Editing a nanobody against a mycobacterial DUF6966 protein

The surface this nanobody covered was a mostly helical stretch and an adjoining loop, mixing charged and nonpolar side chains, on the DUF6966 domain-containing protein of Mycobacterium sp. 852002-51163_SCH5372311. All structures here were computer models, and the effects on binding were predicted from them, not measured.

Target sequence: MINAMQTDGTGRDRDVEVPPDLLSALNALIERLPAIDVGTGWTDGERWAARLTASRRRIARGDPYGVNDLLAAFGGMGSFSDLYLDDDLDGLRSRVAAIAYETARRLGIQA

Starting nanobody: QVQLQESGGGLVQAGGSLRLSCAASGNTFSSNDYGWYRQAPGKEREFVAAISRRGNATYADSVKGRFTISRDNAKNTVYLQMNSLKPEDTAVYYCASLSYGYWGQGTQVTVSS

Predicted structure:
Amino acid sequence: MINAMQTDGTGRDRDVEVPPDLLSALNALIERLPAIDVGTGWTDGERWAARLTASRRRIARGDPYGVNDLLAAFGGMGSFSDLYLDDDLDGLRSRVAAIAYETARRLGIQA
Amino acid sequence: QVQLQESGGGLVQAGGSLRLSCAASGNTFSSNDYGWYRQAPGKEREFVAAISRRGNATYADSVKGRFTISRDNAKNTVYLQMNSLKPEDTAVYYCASLSYGYWGQGTQVTVSS
């Protein structure tokens, strides 16, 4: 289960840690998402911010499946990955996904 | 299902350049986001660069200005152009799908001083 980094004798269970960079990038993304709704009449930014906030809460409390929950938002048509974002926010989304997939690989959580 | 195959690795002198390729199989390439990662011996795998389905790129600080990620949707291929290579860039480089979590098997890059 644990890949190369997460084992310190008893550390393969509920105390699974994620990189601080993941939570920082995820926070920045969540904070900016509602603004995409301004002037549009749509609530996609607010909706995805709420969905990702639920994942962030699980990750922050050390839930071993929190990263998997976050990754479930990414994918193909209709997923968070498919939502139109401006260039800067699109780049931040890619960075969140990149850190989360590596975190899942390191922790042995297959997406 | 997606299969990813890296190529273009090799031995290069410091200051040199190399271009890695990641060929993606399957019929969803244009709706997929991709990343490059690397892993040096004894170190954790680290993020290098990502490119979204719209072509927007982001980079790790350690490679900004030296590496360029790009994609060619007609060839279903993602590239990593690596310039001004340093010995510390020596690693196995992995391509990954950032939409579905698939990883390639890696290609070795060795930068000699």

Numbering runs sequentially along each chain, without an antibody scheme. Residues belong to the nanobody unless marked as the target's. Each mutant was built on, and compared with, the best design so far.

The first mutant was Arg53Asn. In CDR2, Arg53 formed a salt bridge with target Asp82, lay against target Ser81 and hydrogen-bonded to the backbone of target Gly75. Applied to the starting design, the edit was predicted to disfavor binding heavily. No reliable binding arrangement emerged, perhaps because asparagine is too short and lacks the charge to replace those contacts.

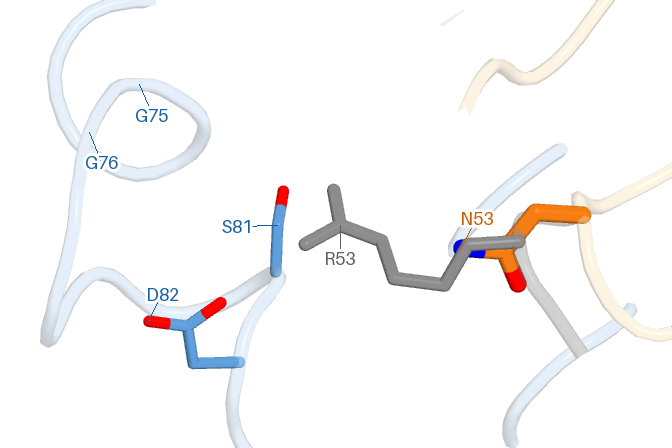
Arg53Asn near target Gly75, Ser81 and Asp82, with the old side chain gray, the new one orange and target residues blue. In every panel, a dashed line is a polar contact in that particular model; only those that persist from model to model count as bonds in the text.

Thr58Asp changed a CDR2 residue that only grazed target Gly91. In this variant, the modelled interaction was strengthened, and it became the best design so far. Asp58 formed a salt bridge with target Arg95, the likely source of the gain. Elsewhere, Asp33 gained a hydrogen bond to target Ser94 and Phe47 reached target Ile99, while Arg53 lost its contacts.

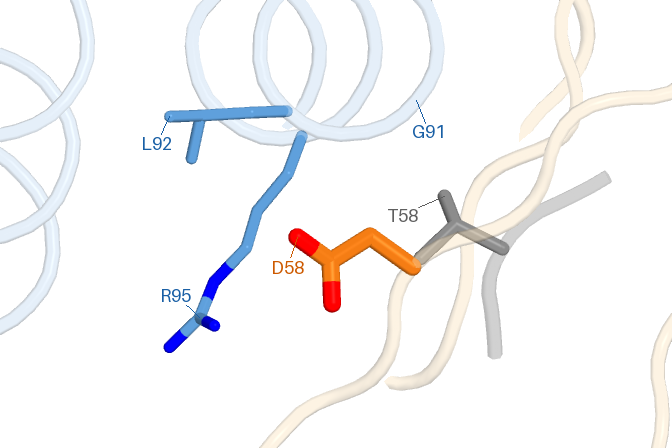
Thr58Asp beside target Gly91, Leu92 and Arg95.

Next came Arg54Tyr, also in CDR2. Arg54 made salt bridges with target Asp87 and Asp90, hydrogen-bonded to the backbone of target Leu85 and rested on target Tyr84, though it sat near the like charge of target Arg93. Put simply, the edit was predicted to make the binder stick less tightly. Tyrosine only brushed target Asp90 and Arg93, and Asp33 and Asn56 each lost hydrogen bonding. The ring may have disturbed its neighbors.

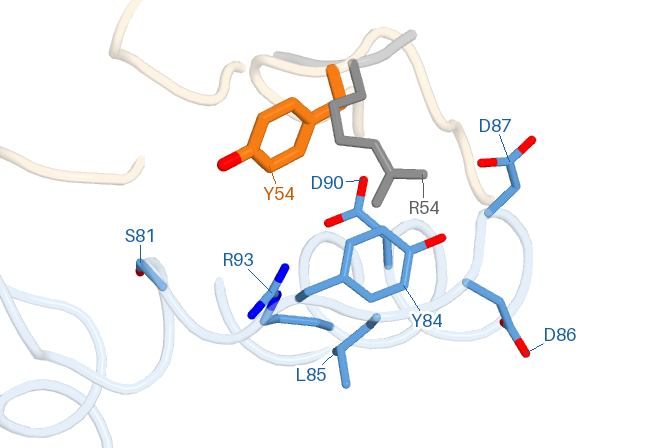
Arg54Tyr among target Tyr84, Leu85, Asp87, Asp90 and Arg93.

Tyr100Asn and Gly101Ser were made together in CDR3. Tyr100 had no consistent contact, while the backbone of Gly101 hydrogen-bonded to target Tyr101. Applied to the best design so far, the pair favored predicted binding, and both were kept. Asn100 had no consistent contact either, and Ser101 touched target Tyr101 only lightly, so the contacts did not explain the gain.

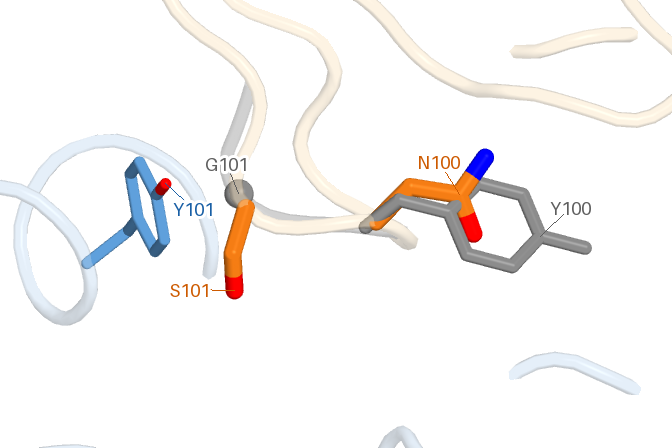
Tyr100Asn and Gly101Ser with target Tyr101.

Ala57Arg replaced a CDR2 residue at the fringe of target Gly91. In this variant, the computed interaction was greatly weakened. The arginine found no lasting partner on the target, leaving the size of the drop unexplained.

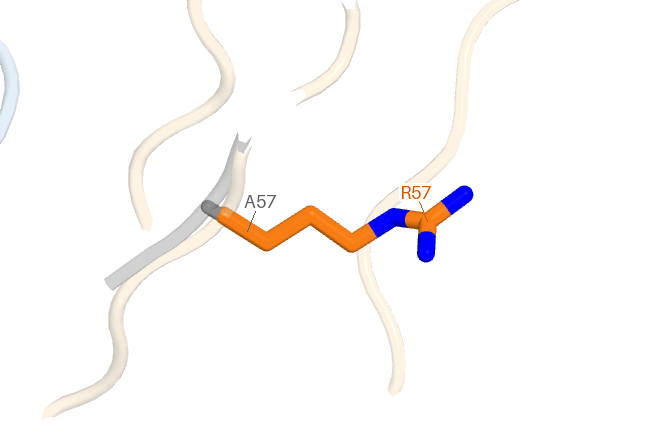
Ala57Arg, with no target residue close enough to draw.

Asp58Ser altered the residue paired with target Arg95. The binder was expected to stick less tightly as a result. Serine still lay against that arginine but could not form a salt bridge, suggesting that the charge mattered.

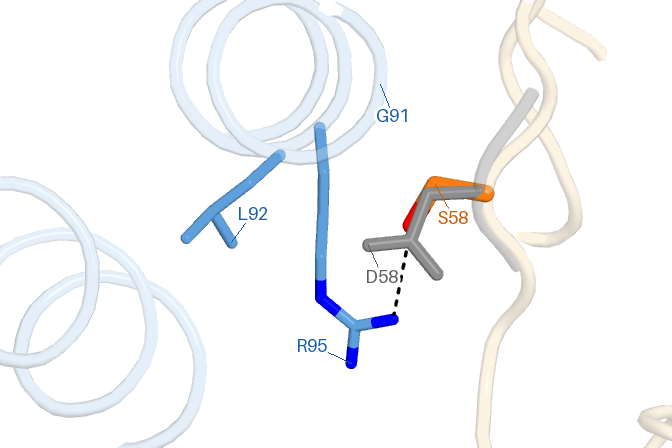
Asp58Ser beside target Gly91, Leu92 and Arg95.

Ser101Gly restored the original residue where serine skimmed target Tyr101, leaving Asn100 in place. This edit disfavored binding in the model. Glycine made similarly faint contact, so serine may have helped by making the loop less flexible. It apparently contributed to the earlier paired gain, while the role of Asn100 remained unknown.

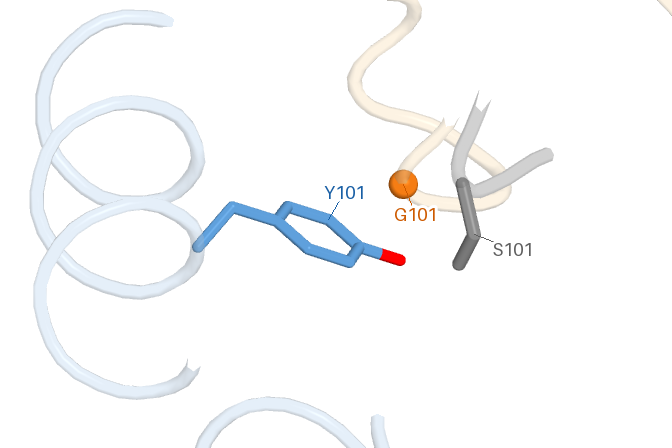
Ser101Gly next to target Tyr101.

Another mutant combined Asn56Lys and Ser101Tyr. Asn56, in CDR2, hydrogen-bonded to target Asp87 and Asp90, and Ser101 lay at the edge of target Tyr101. The predicted interaction was severely weakened, and no trustworthy complex was obtained. Lysine might have lost the close fit of asparagine, or tyrosine might have crowded CDR3, but their effects could not be separated.

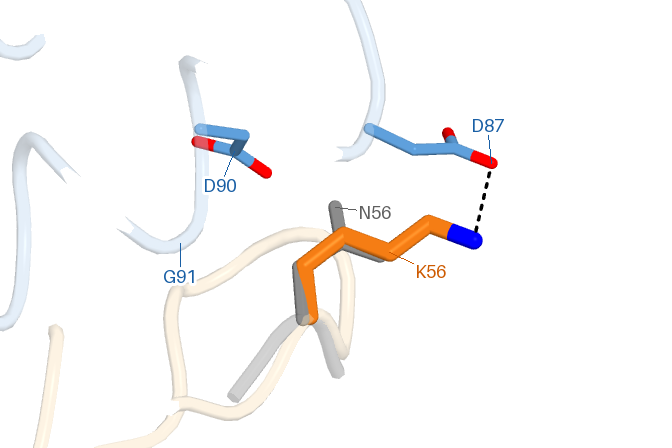
Asn56Lys near target Asp87, Asp90 and Gly91.

Asp58Thr put the starting residue back opposite target Arg95, the aspartate's salt-bridge partner. Put simply, the modelled binder stuck less tightly. Threonine hydrogen-bonded to that arginine, and Ala50 lost contact with target Ser94. A neutral hydrogen bond seemed a poor substitute for paired charges.

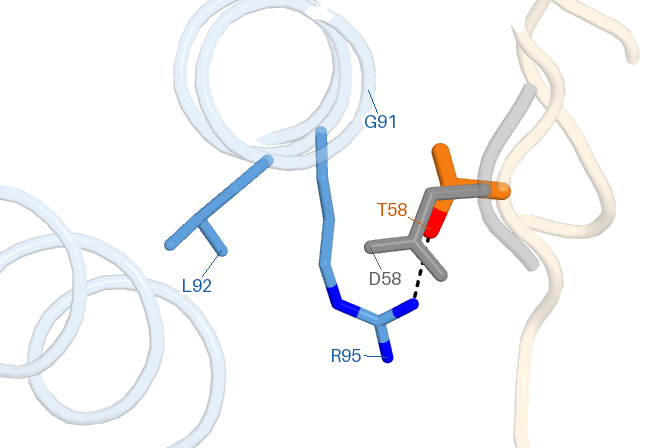
Asp58Thr with target Gly91, Leu92 and Arg95.

Arg54Leu replaced the arginine that bridged target Asp87 and Asp90. The edit was predicted to be roughly binding-neutral and was not carried forward. Leucine kept only a glancing contact with target Asp90, so those salt bridges were apparently dispensable. Their benefit may have been offset by repulsion from target Arg93, and tyrosine's earlier penalty may have come from its shape.

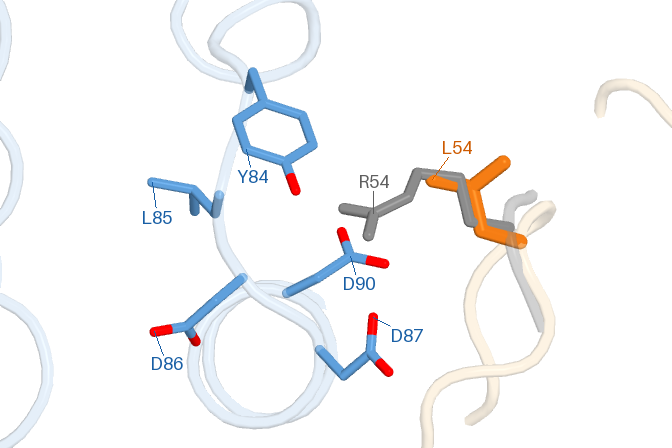
Arg54Leu near target Tyr84, Leu85, Asp87 and Asp90.

Asp58Phe exchanged the acid facing target Arg95 for an aromatic ring. In this variant, the computed interaction was much weaker. The nanobody docked differently, with Phe58 against target Gln6, Val16, Pro64, Tyr65, Leu107 and Ile109. A large uncharged group probably did not suit the original site.

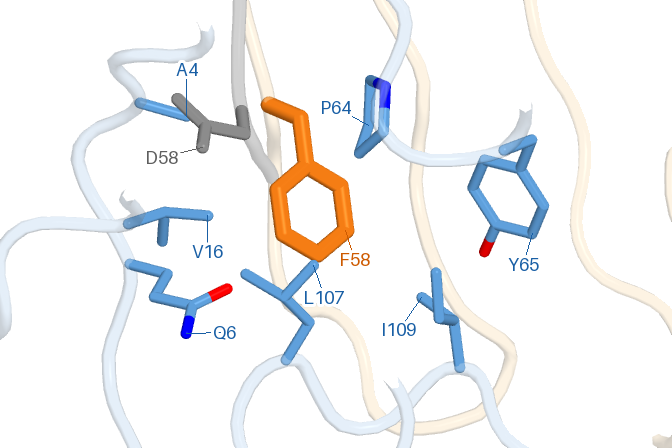
Asp58Phe near target Gln6, Val16, Pro64, Tyr65, Leu107 and Ile109, with the old binder laid onto the new pose.

Ala57Val was paired with Tyr102Ser. Ala57 just reached target Gly91, and Tyr102, in CDR3, had no persistent contact. Together they were predicted to loosen the binder's hold. Those contacts stayed much the same, although Trp103 newly met target Glu102. The contacts offered no explanation, and neither edit could be singled out.

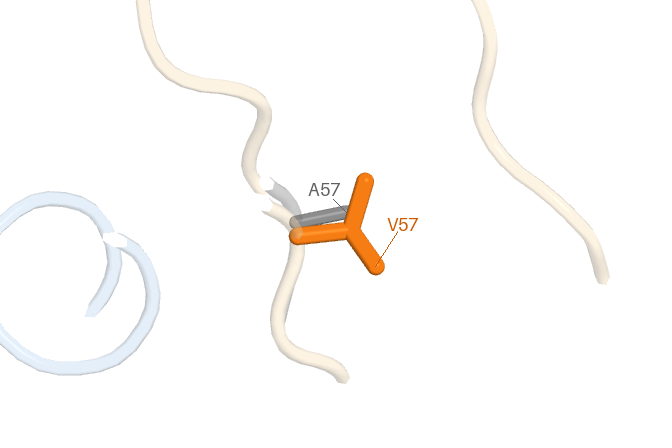
Ala57Val, with no target residue near enough to show.

Ser52Val changed a CDR2 residue that hydrogen-bonded to target Asp90. It strongly disfavored predicted binding, and no convincing placement was found. Valine has no hydroxyl and adds branched bulk, likely a poor match for a nearby carboxylate.

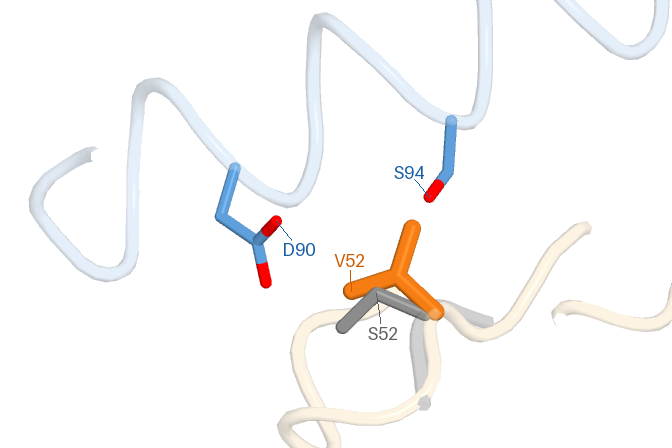
Ser52Val near target Asp90 and Ser94, with the variant laid onto the earlier design's pose.

Ala50Lys edited a CDR2 residue nestled against target Ser94. The modelled interaction was drastically weakened, again without a dependable complex. There was probably no room for a long, charged side chain so close to the helix.

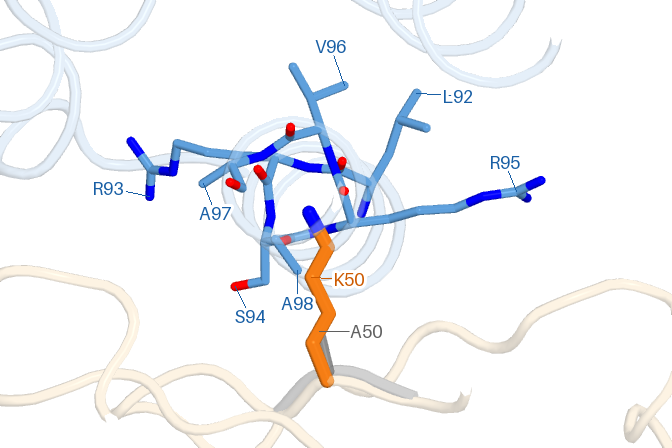
Ala50Lys against target Leu92 through Ala98, with the variant laid onto the earlier design's pose.

Arg54Trp and Asp58Gly together replaced the residues bridging to target Asp87 and Asp90 and to target Arg95, respectively. This binder was expected to stick far less tightly. Trp54 only skirted target Asp90 and Arg93, and Gly58 hardly met target Gly91 and Arg95. Arg45 gained a salt bridge with target Glu102, while Asp33 lost its hydrogen bond. Both a ring at 54 and a lost charge at 58 had been costly before, so either could have contributed.

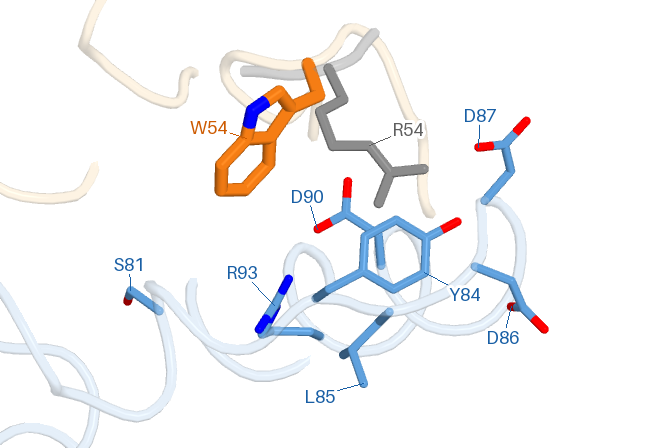
Arg54Trp among target Tyr84, Leu85, Asp87, Asp90 and Arg93.

Asp58Tyr put a phenol in place of the salt-bridge partner of target Arg95. Applied to the best design so far, it sharply disfavored computed binding and gave no credible docked structure. As with phenylalanine, added bulk on top of lost charge was the likely cause.

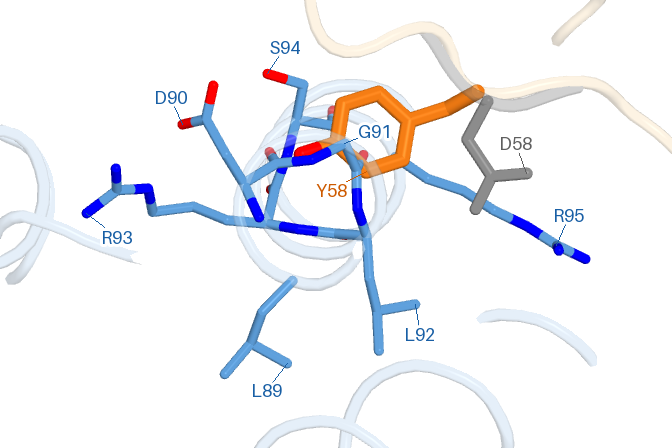
Asp58Tyr near target Leu89 through Arg95, with the variant laid onto the earlier design's pose.

Leu98Ile changed a CDR3 residue resting on target Ala98. In this variant, the predicted interaction was strengthened, and the edit was kept. Ile98 contacted target Ser94, Ala97, Ala98 and Tyr101, and Ser99 settled against target Tyr101, although Asp33 lost its hydrogen bond to target Ser94. Branching nearer the backbone apparently fitted this patch of helix more snugly.

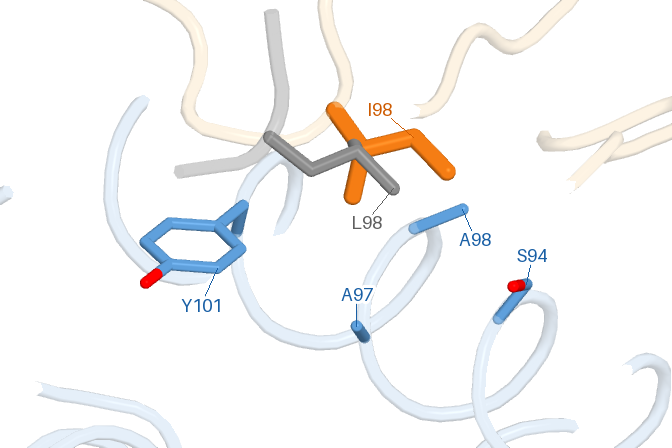
Leu98Ile against target Ser94, Ala97, Ala98 and Tyr101.

That mutant was the best overall. It carried Thr58Asp, Leu98Ile, Tyr100Asn and Gly101Ser, had a confidently modelled interface, and was predicted to bind far better than the start.

Final nanobody: QVQLQESGGGLVQAGGSLRLSCAASGNTFSSNDYGWYRQAPGKEREFVAAISRRGNADYADSVKGRFTISRDNAKNTVYLQMNSLKPEDTAVYYCASISNSYWGQGTQVTVSS

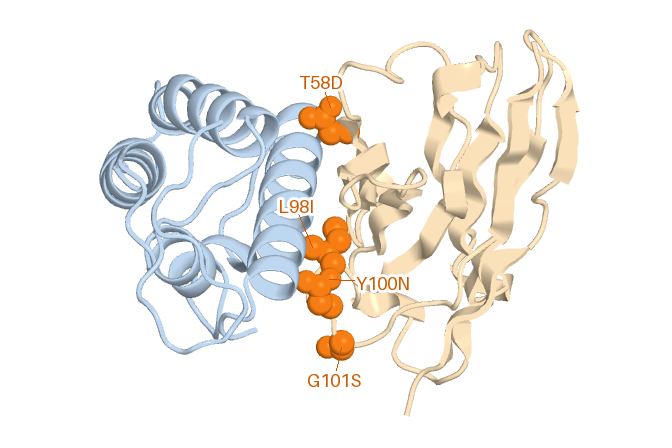
The final complex, with the target pale blue, the nanobody pale orange and side chains differing from the start as orange spheres.

For this target, the predictions favored an acid at nanobody position 58 facing target Arg95, isoleucine at 98 against the helix around target Ala98, and serine over glycine at 101. They also favored keeping a small Ala50 against target Ser94 and the hydroxyl of Ser52 beside target Asp90. Asn56 hydrogen-bonded to target Asp87 and Asp90 but was never edited alone, and the unedited framework residues Tyr37, Arg45, Phe47 and Trp103 covered the helix from target Arg95 to Arg105. Position 54 accepted arginine or leucine. The models argued against aromatic rings at 54 or 58, neutral residues at 58, long basic side chains at 50 or 57, valine at 52 and, in the starting design at least, asparagine at 53.